Reading side-chain changes in a minibinder for an Arthrobacter helix-turn-helix protein

The target is a helix-turn-helix domain-containing protein from an unclassified Arthrobacter, possibly one domain of it: MSRIDELFEGLPTHLTVDQLAAILGNNRVTVYRWLQSGELPGIKLGKTWIILRDEVRDYLMSKHNQTRPSGTAGQDADLVEDDGGDDAT

The starting 93-residue minibinder: MDDDDEEEARREAYEFLVLIVDFRRENFDTFENGELAEEIRALLADEDIDEEDYAEHLRRQREFFERLAEAVENGDPEKAFEIYLEFLREFLS

In silico complex, binder last:
């Protein structure tokens, strides 16, 4: 079991906004903005946000990979492929 | 398998903590002059959350994250992860 797995295993499977803010070392405003913009994984159900622990874990692990040198250049070139005009190859 | 798994897990934990410290640094100015930023106060009022309680919550969070950032700057991932786990045990339990 990895250290990240140990950390997240101690959390509820559903997180509150306050819990997510604590995990990120941030405030509620920042977390709400990111949830509403789709930067963070979450589902708004009525006036409540459903935040799944395992989706947050996967998102954060994916995000830290983007801070690596190879992730930036390769990501842009591969994903774009400038296929906005390509509708068939 | 043992060595590669341990090194990868150590690297992932460290990079996760670096990410967390960076997220906080981008939003650290919420306590610019010891007062909550205007935007935070508006949200707290809209949600009927006590400003003094939330300000204290953020002050306690800052204390842990100053220790965490120092460990990260020193390149000490084991220390950083211990501090983060201590923080979570106090804040999420």
């Amino acid at each position: 079991m990895s250290r990240i797995d140990e950390l997240f295993e101690g959390l509820p499977t559903h997180l509150t906004v306050d819990q997510l803010a604590a995990i990120l070392g941030n405030n509620r405003v920042t977390v709400y903005r990111w949830l509403q913009s789709g930067e963070l994984p979450g589902i708004k159900l009525g006036k409540t946000w459903i935040i799944l622990r395992d989706e947050v874990r996967d998102y954060l692990m994916s995000k830290h990979n983007q801070t690596r040198p190879s992730g930036t250049a390769g990501q842009d070139a591969d994903l774009v492929e400038d296929d906005g005009g390509d509708d068939a190859t | 398998m043992d060595d590669d798994d341990e090194e990868e897990a150590r690297r992932e934990a460290y990079e996760f903590l670096v990410l967390i410290v960076d997220f906080r640094r981008e939003n650290f100015d919420t306590f610019e002059n010891g007062e909550l930023a205007e935007e935070i106060r508006a949200l707290l009022a809209d949600e009927d959350i006590d400003e003094e309680d939330y300000a204290e919550h953020l002050r306690r969070q800052r204390e842990f994250f100053e220790r965490l950032a120092e460990a990260v700057e020193n390149g000490d991932p084991e220390k950083a992860f211990e501090i983060y786990l201590e923080f979570l045990r106090e804040f999420l339990s």

The site is mostly helical. The target offers nonpolar side chains such as Ile4, Leu7, Leu24, Trp34 and Met61, a loop from Gly25 to Asn27, and positive charges at Arg3, Arg28 and Arg33. Every structure and binding effect described here is computed, not measured.

Each candidate is compared with the parent sequence, the best design so far, and replaces it only by ranking higher. Below, target residues are marked as such; all others belong to the binder.

Problem 1. Leu19 touches target Lys63, Arg24 hydrogen-bonds to target Gly25, Asn27 grazes target Trp34, and Phe91 rests on target Ala22. What follows from p.Leu19Val, p.Arg24Asn, p.Asn27Ala and p.Phe91Arg?

Solution. The candidate ranks higher, and all four substitutions carry forward. In a shifted pose, Val19 meets target Leu60 and His64, and Ala27 meets target Trp34. Asn24 and Arg91 hydrogen-bond to the backbone of target Leu24 and Asn26, respectively. Smaller side chains may seat the first helix better.

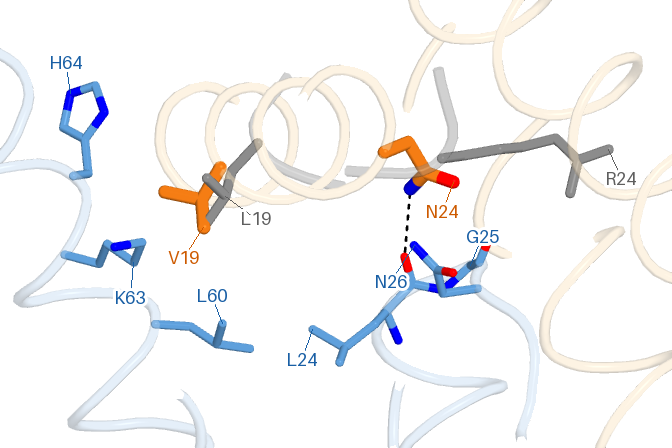
Substitutions p.Arg24Asn and p.Leu19Val near target Leu24, Gly25, Leu60 and His64, with old side chains gray, new ones orange and target residues blue. Here and below, any dashes link polar atoms that lie close in one sampled model; a bond that most other predictions lack is treated as absent in the text.

Problem 2. Glu12 hydrogen-bonds to target Ser2 and pairs with target Arg57, Glu15 touches target His64, and Phe31 has no steady partner. How do p.Glu12Leu, p.Glu15Phe and p.Phe31His fare?

Solution. They are predicted to weaken binding. Phe15 keeps its contact, but Leu12 cannot make either polar interaction, a likely cost.

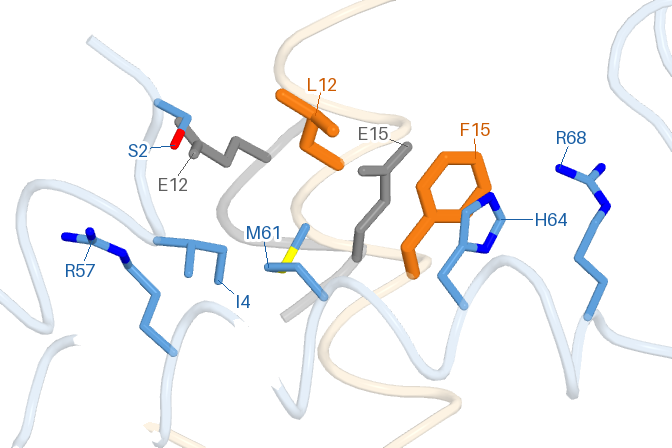
Substitutions p.Glu12Leu and p.Glu15Phe near target Ser2, Arg57 and His64.

Problem 3. Glu47 lies against target Tyr32, and Phe81 against target Arg3 and Ile4. What do p.Glu47Asn and p.Phe81Tyr do?

Solution. The ranking hardly moves. Asn47 loses contact and Tyr81 keeps only target Arg3, but Ala13 now reaches target Ile4, perhaps compensating.

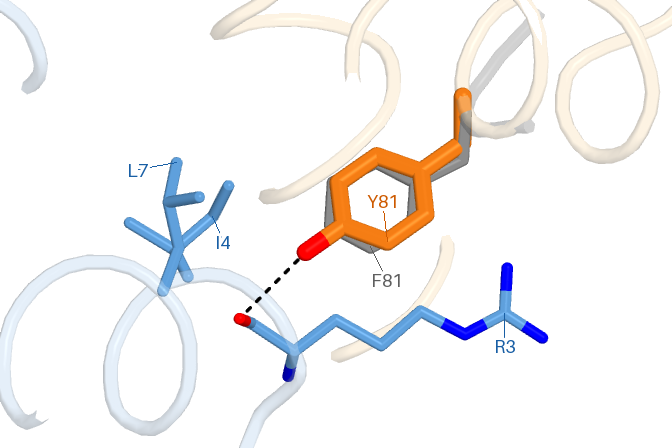
Substitution p.Phe81Tyr near target Arg3, Ile4 and Leu7.

Problem 4. Arg91 hydrogen-bonds to target Asn26, while Leu92 touches target Gln19 and Ala22. What about p.Arg91Lys with p.Leu92Ile?

Solution. The pair is computed to be unfavorable. Both new residues touch only target Ala22. Isoleucine branches nearer the backbone than leucine and may fit less well.

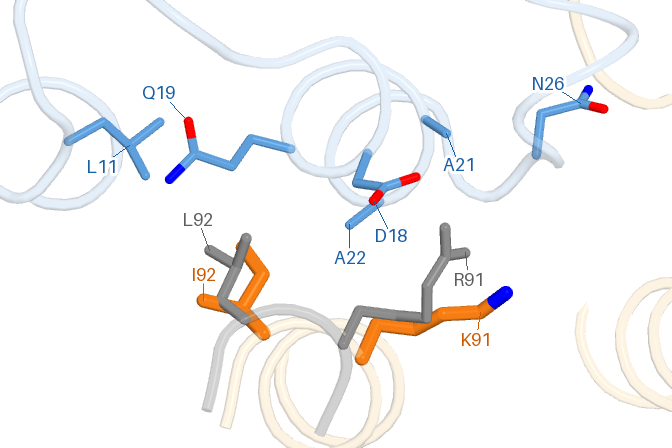
Substitutions p.Arg91Lys and p.Leu92Ile near target Gln19, Ala22 and Asn26.

Problem 5. Phe16 nestles among target Ile4, Leu7, Phe8, Leu60 and Met61, and Leu58 grazes target Asn27. How does a candidate with p.Glu15Asn, p.Phe16Trp, p.Leu58His and p.Arg91Met compare?

Solution. It ranks lower. Trp16 trades target Leu7 for target Ile23, and Met91 lacks arginine's hydrogen bond. The larger ring may suit this patch poorly, though its effect is not isolated.

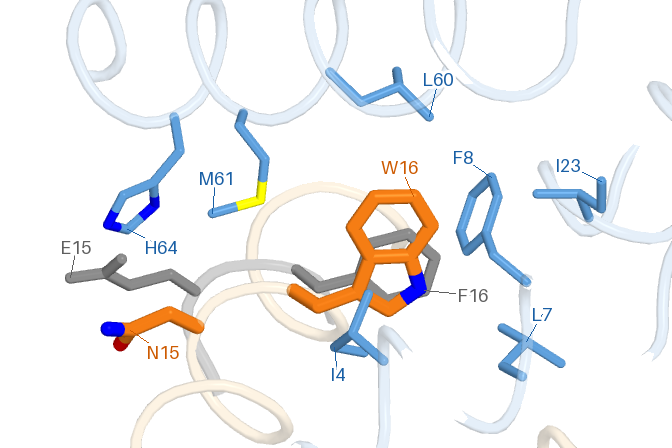
Substitutions p.Phe16Trp and p.Glu15Asn near target Leu7, Ile23 and His64.

Problem 6. Asp22 has no steady partner, whereas Arg91 contacts target Ala22 and Asn26. What comes of p.Asp22Pro and p.Arg91Ala?

Solution. They are predicted to diminish binding sharply, and no reliable pose emerges. Proline lacks a backbone hydrogen-bond donor and may disrupt the first helix.

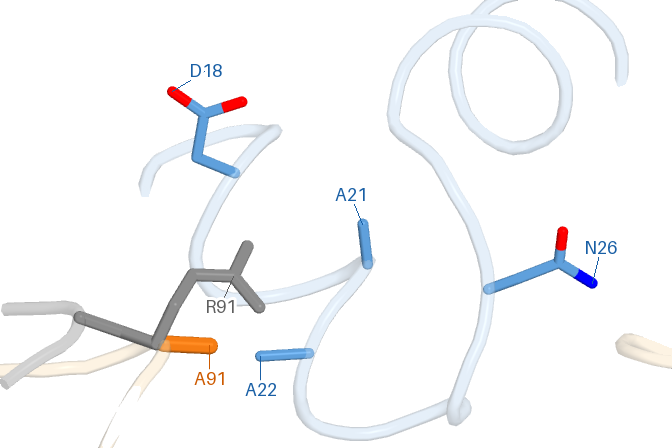
Substitution p.Arg91Ala near target Ala22 and Asn26.

Problem 7. Met1 makes no lasting contact, Leu58 grazes target Asn27, and Arg91 bonds to target Asn26. What do p.Met1Gln, p.Leu58Met and p.Arg91Gln change?

Solution. Predicted binding stays similar. Gln91 keeps target Ala22 without the hydrogen bond, while Asn24 gains one to target Asn26, so arginine's bond seems replaceable.

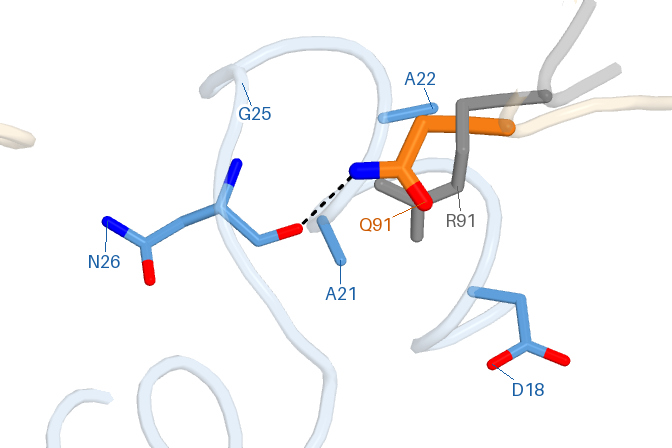
Substitution p.Arg91Gln near target Ala22 and Asn26.

Problem 8. Phe23 contacts target Leu24, Trp34, Leu40, Leu60 and Lys63; Leu88 contacts target Leu7, Ala22 and Ile23. How do p.Phe23Met and p.Leu88Arg fare?

Solution. The pair is computed to be about neutral. Met23 retains target Leu24, Trp34 and Lys63. Arg88 touches target Leu7 and hydrogen-bonds to its backbone, possibly offsetting lost packing.

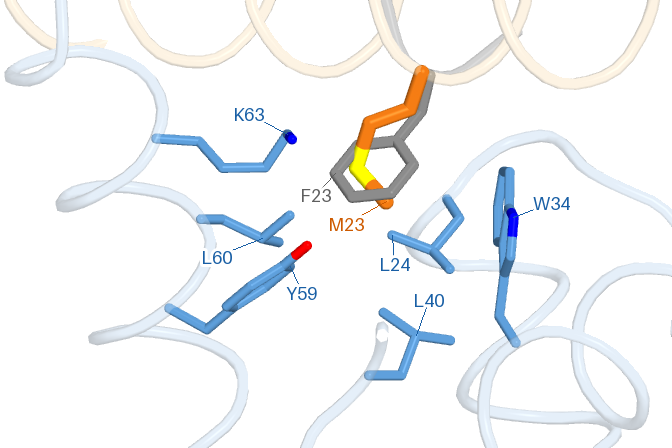
Substitution p.Phe23Met near target Leu24, Trp34 and Lys63.

Problem 9. Glu78 forms a salt bridge with target Arg3, while Asp4 and Asn74 lack steady partners. What follows from p.Asp4Glu, p.Asn74Arg and p.Glu78Leu?

Solution. The candidate ranks about level with the parent sequence. Leu78 only brushes target Arg3, suggesting a dispensable bridge, though contacts also shift elsewhere.

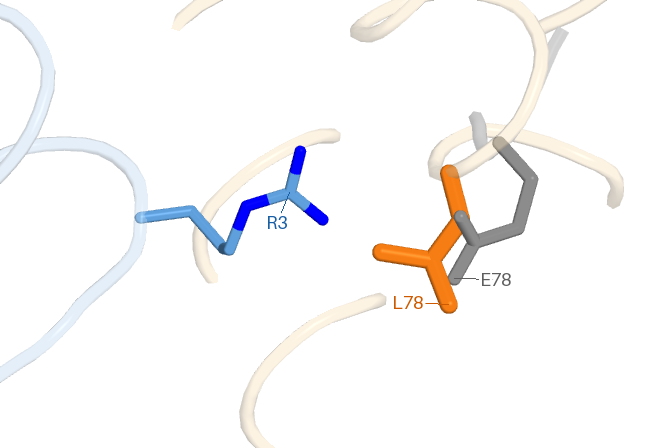
Substitution p.Glu78Leu near target Arg3.

Problem 10. Glu12 contacts target Ser2, Ile4, Arg57 and Met61, Glu15 meets target His64, and Leu88 covers target Leu7, Ala22 and Ile23. What about p.Glu12His, p.Glu15Ile and p.Leu88Ser?

Solution. Binding is predicted to weaken. His12 keeps only target Met61, and little Ser88 exchanges its packing for a hydrogen bond to the backbone of target Ala22. Either loss could matter.

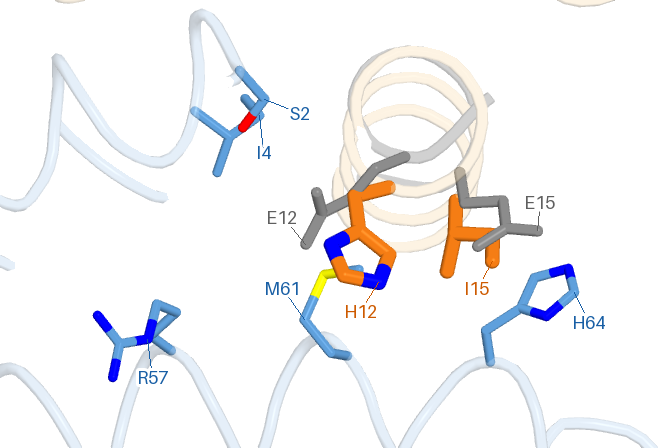
Substitutions p.Glu12His and p.Glu15Ile near target Arg57, Met61 and His64.

Problem 11. Ala27 touches target Trp34, and Leu43 touches target Val29 and Arg33. How do p.Ala27Gly, p.Leu43Tyr, p.Glu78Leu and p.Leu88Phe combine?

Solution. The ranking is essentially unchanged. Gly27 and Leu78 largely lose contact, but Tyr43 hydrogen-bonds to target Arg28 and Phe88 adds target Leu11. Gains and losses may cancel.

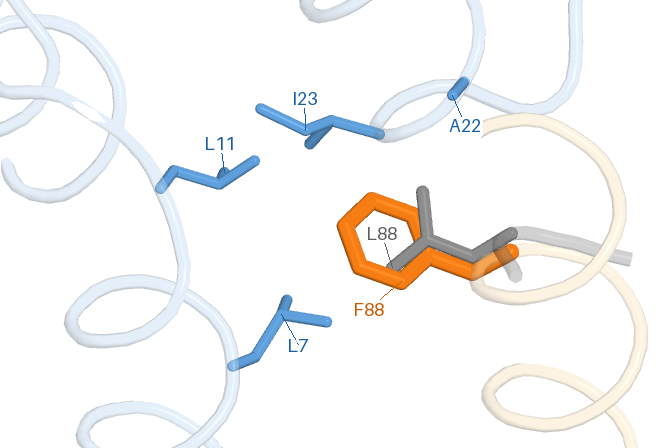
Substitution p.Leu88Phe near target Leu7, Leu11 and Ile23.

Problem 12. Glu15, Ile20, Ala27 and Glu39 contact target His64, Leu24, Trp34 and Arg33, respectively. What do p.Glu15Tyr, p.Ile20Thr, p.Ala27Tyr and p.Glu39Tyr do?

Solution. The candidate ranks far lower and cannot be placed with confidence. Crowding at position 27 and polarity at position 20 are plausible causes, with no contacts to confirm them.

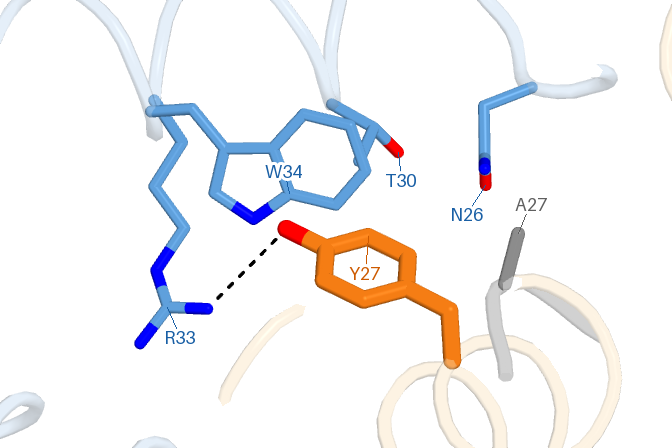
Substitution p.Ala27Tyr near target Thr30, Arg33 and Trp34.

Problem 13. Glu39 pairs with target Arg33, Ile49 touches target Arg28, and Leu92 touches target Gln19 and Ala22. What comes of p.Glu39Ala, p.Ile49Val and p.Leu92Ile?

Solution. They are computed to be unfavorable. The shorter Ala39 and Val49 lose their partners, and Ile92 keeps only target Gln19. The losses probably add up.

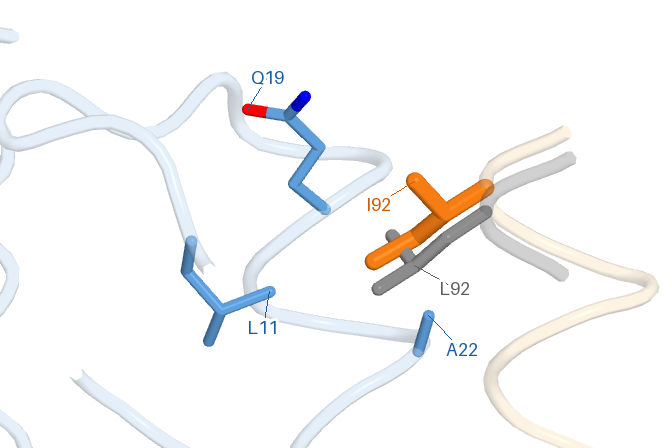
Substitution p.Leu92Ile near target Leu11, Gln19 and Ala22.

Problem 14. Phe23 lies against target Leu24 and Trp34, Glu47 against target Tyr32, and Leu92 against target Gln19 and Ala22. How do p.Phe23Tyr, p.Glu47Asp and p.Leu92Met fare?

Solution. They are predicted to diminish binding. Tyr23 and Met92 keep the same partners. Asp47 loses contact, but so does the tolerated Asn47, leaving the result unexplained by these contacts.

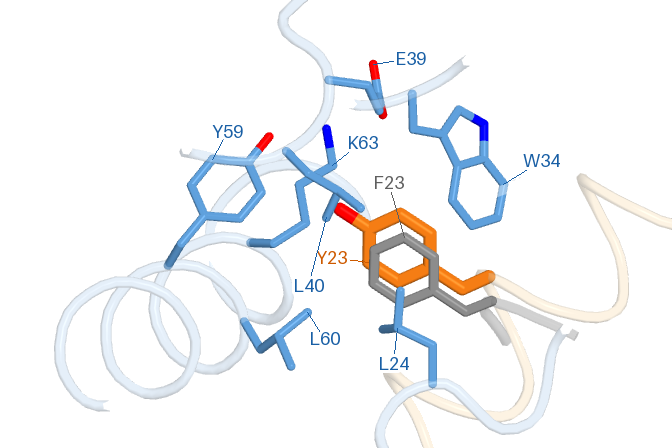
Substitution p.Phe23Tyr near target Leu24, Trp34 and Leu40.

Problem 15. Ala13 touches target Arg3, and Val18 has no steady partner. What about p.Ala13Ile and p.Val18Tyr?

Solution. Predicted binding barely changes, presumably because the added bulk finds no new partners.

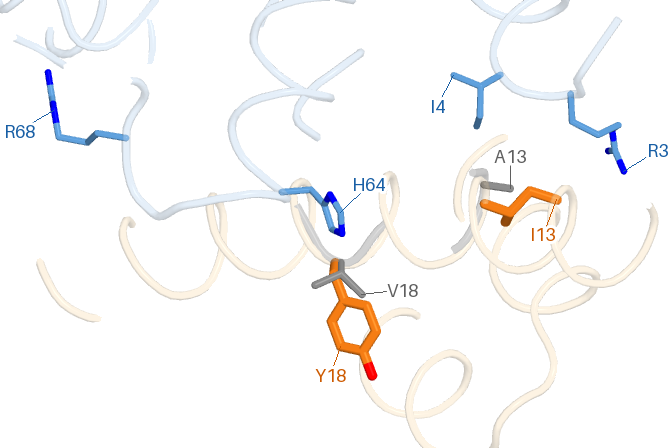
Substitutions p.Ala13Ile and p.Val18Tyr near target Arg3, Ile4 and His64.

Problem 16. Phe23 occupies the patch around target Trp34, and Glu78 pairs with target Arg3. What follows from p.Phe23Met with p.Glu78Phe?

Solution. The pair is predicted to boost binding and enters the parent sequence. Met23 holds target Leu24, Trp34 and Lys63, while Phe78 rests against target Arg3. Aromatic rings can pair well with arginine, which may help, but neither substitution is tested alone.

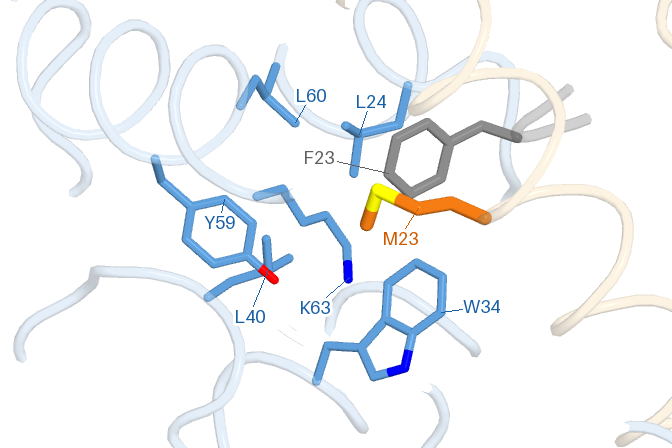
Substitution p.Phe23Met near target Leu24, Trp34 and Lys63.

Problem 17. Leu36 touches target Arg33, Ile40 grazes target Val29, and Gln61 hydrogen-bonds to target Asn27. What do p.Leu36Asp, p.Ile40Leu and p.Gln61Ser change?

Solution. The set is computed to be favorable and carries forward. Leu40 takes over packing against target Arg33, and Ser61 hydrogen-bonds to the backbone of target Gly25. A short polar side chain may fit this loop better. Glu39 loses its salt bridge, and Phe78 its contact.

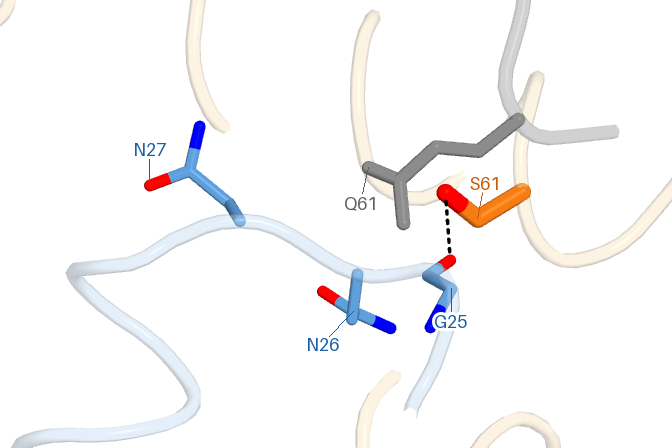
Substitution p.Gln61Ser near target Gly25, Asn26 and Asn27.

Problem 18. Ala13 now lacks a steady partner, Ile20 touches target Leu24 and Leu60, and Glu47 pairs with target Arg28. How do p.Ala13Leu, p.Ile20Leu and p.Glu47Gln fare?

Solution. They are predicted to strengthen binding and are kept. Leu13 reaches target Ile4, Leu20 retains target Leu24, and Gln47 stays against target Val29 and Tyr32. New nonpolar packing may outweigh the lost salt bridge.

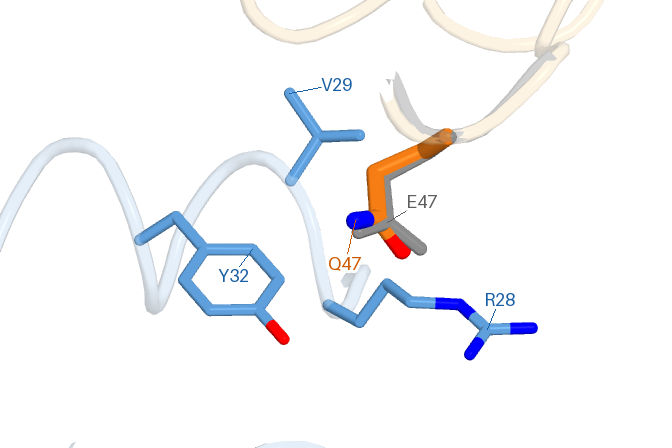
Substitution p.Glu47Gln near target Arg28, Val29 and Tyr32, with the old binder laid onto the new pose.

Problem 19. Asn24 hydrogen-bonds to target Asn26 and the backbone of target Leu24, while Phe65 covers target Gly25. What comes of p.Asn24Leu and p.Phe65Tyr?

Solution. The candidate ranks far lower. Binder Leu24 touches target Asn26 but makes neither hydrogen bond, and Tyr65 loses contact. Both changes probably loosen the fit around the target's loop.

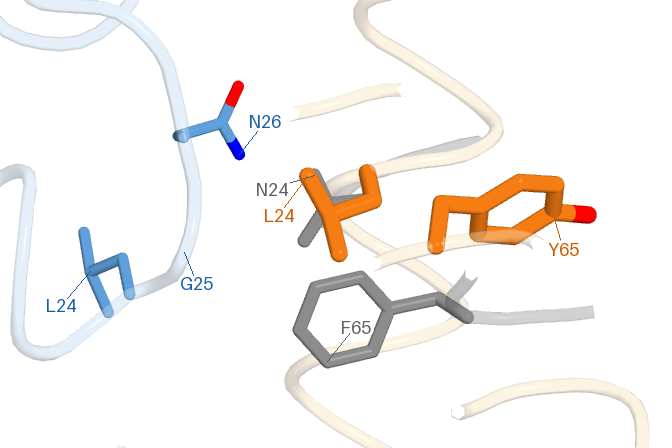
Substitutions p.Asn24Leu and p.Phe65Tyr near target Leu24, Gly25 and Asn26.

Candidate 18 is the best overall, ranking far higher than the start, with a confidently predicted interface: MDDDDEEEARRELYEFLVVLVDMNREAFDTFENGEDAEELRALLADQDIDEEDYAEHLRRSREFFERLAEAVENGDPFKAFEIYLEFLRERLS

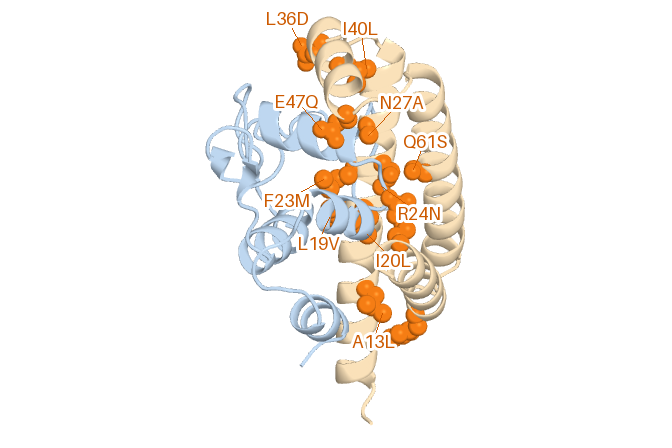
The final complex, with target pale blue, binder pale orange and side chains that differ from the start as orange spheres.

The predictions favor a nonpolar face on the binder's first helix: Leu13 and Phe16 around target Ile4, Val19 against target Leu60 and His64, Leu20 and Met23 on target Leu24, and a small Ala27 beside target Trp34. Leu40 and Leu43 extend the packing to target Arg33, and Leu88, Arg91 and Leu92 to target Ala22. Around the target's loop, they favor short hydrogen-bonding side chains, Asn24 and Ser61, with Phe65 over target Gly25. Salt bridges from positions 39, 47 and 78 appear optional.

Because substitutions come in groups, individual lessons remain inferences. Every candidate that replaces Glu12, Glu15 or Leu92 ranks lower, so the predictions favor keeping them. They also argue against proline within the first helix, tryptophan at 16, a bulky ring at 27, a very small side chain at 88 and a nonpolar one at 24.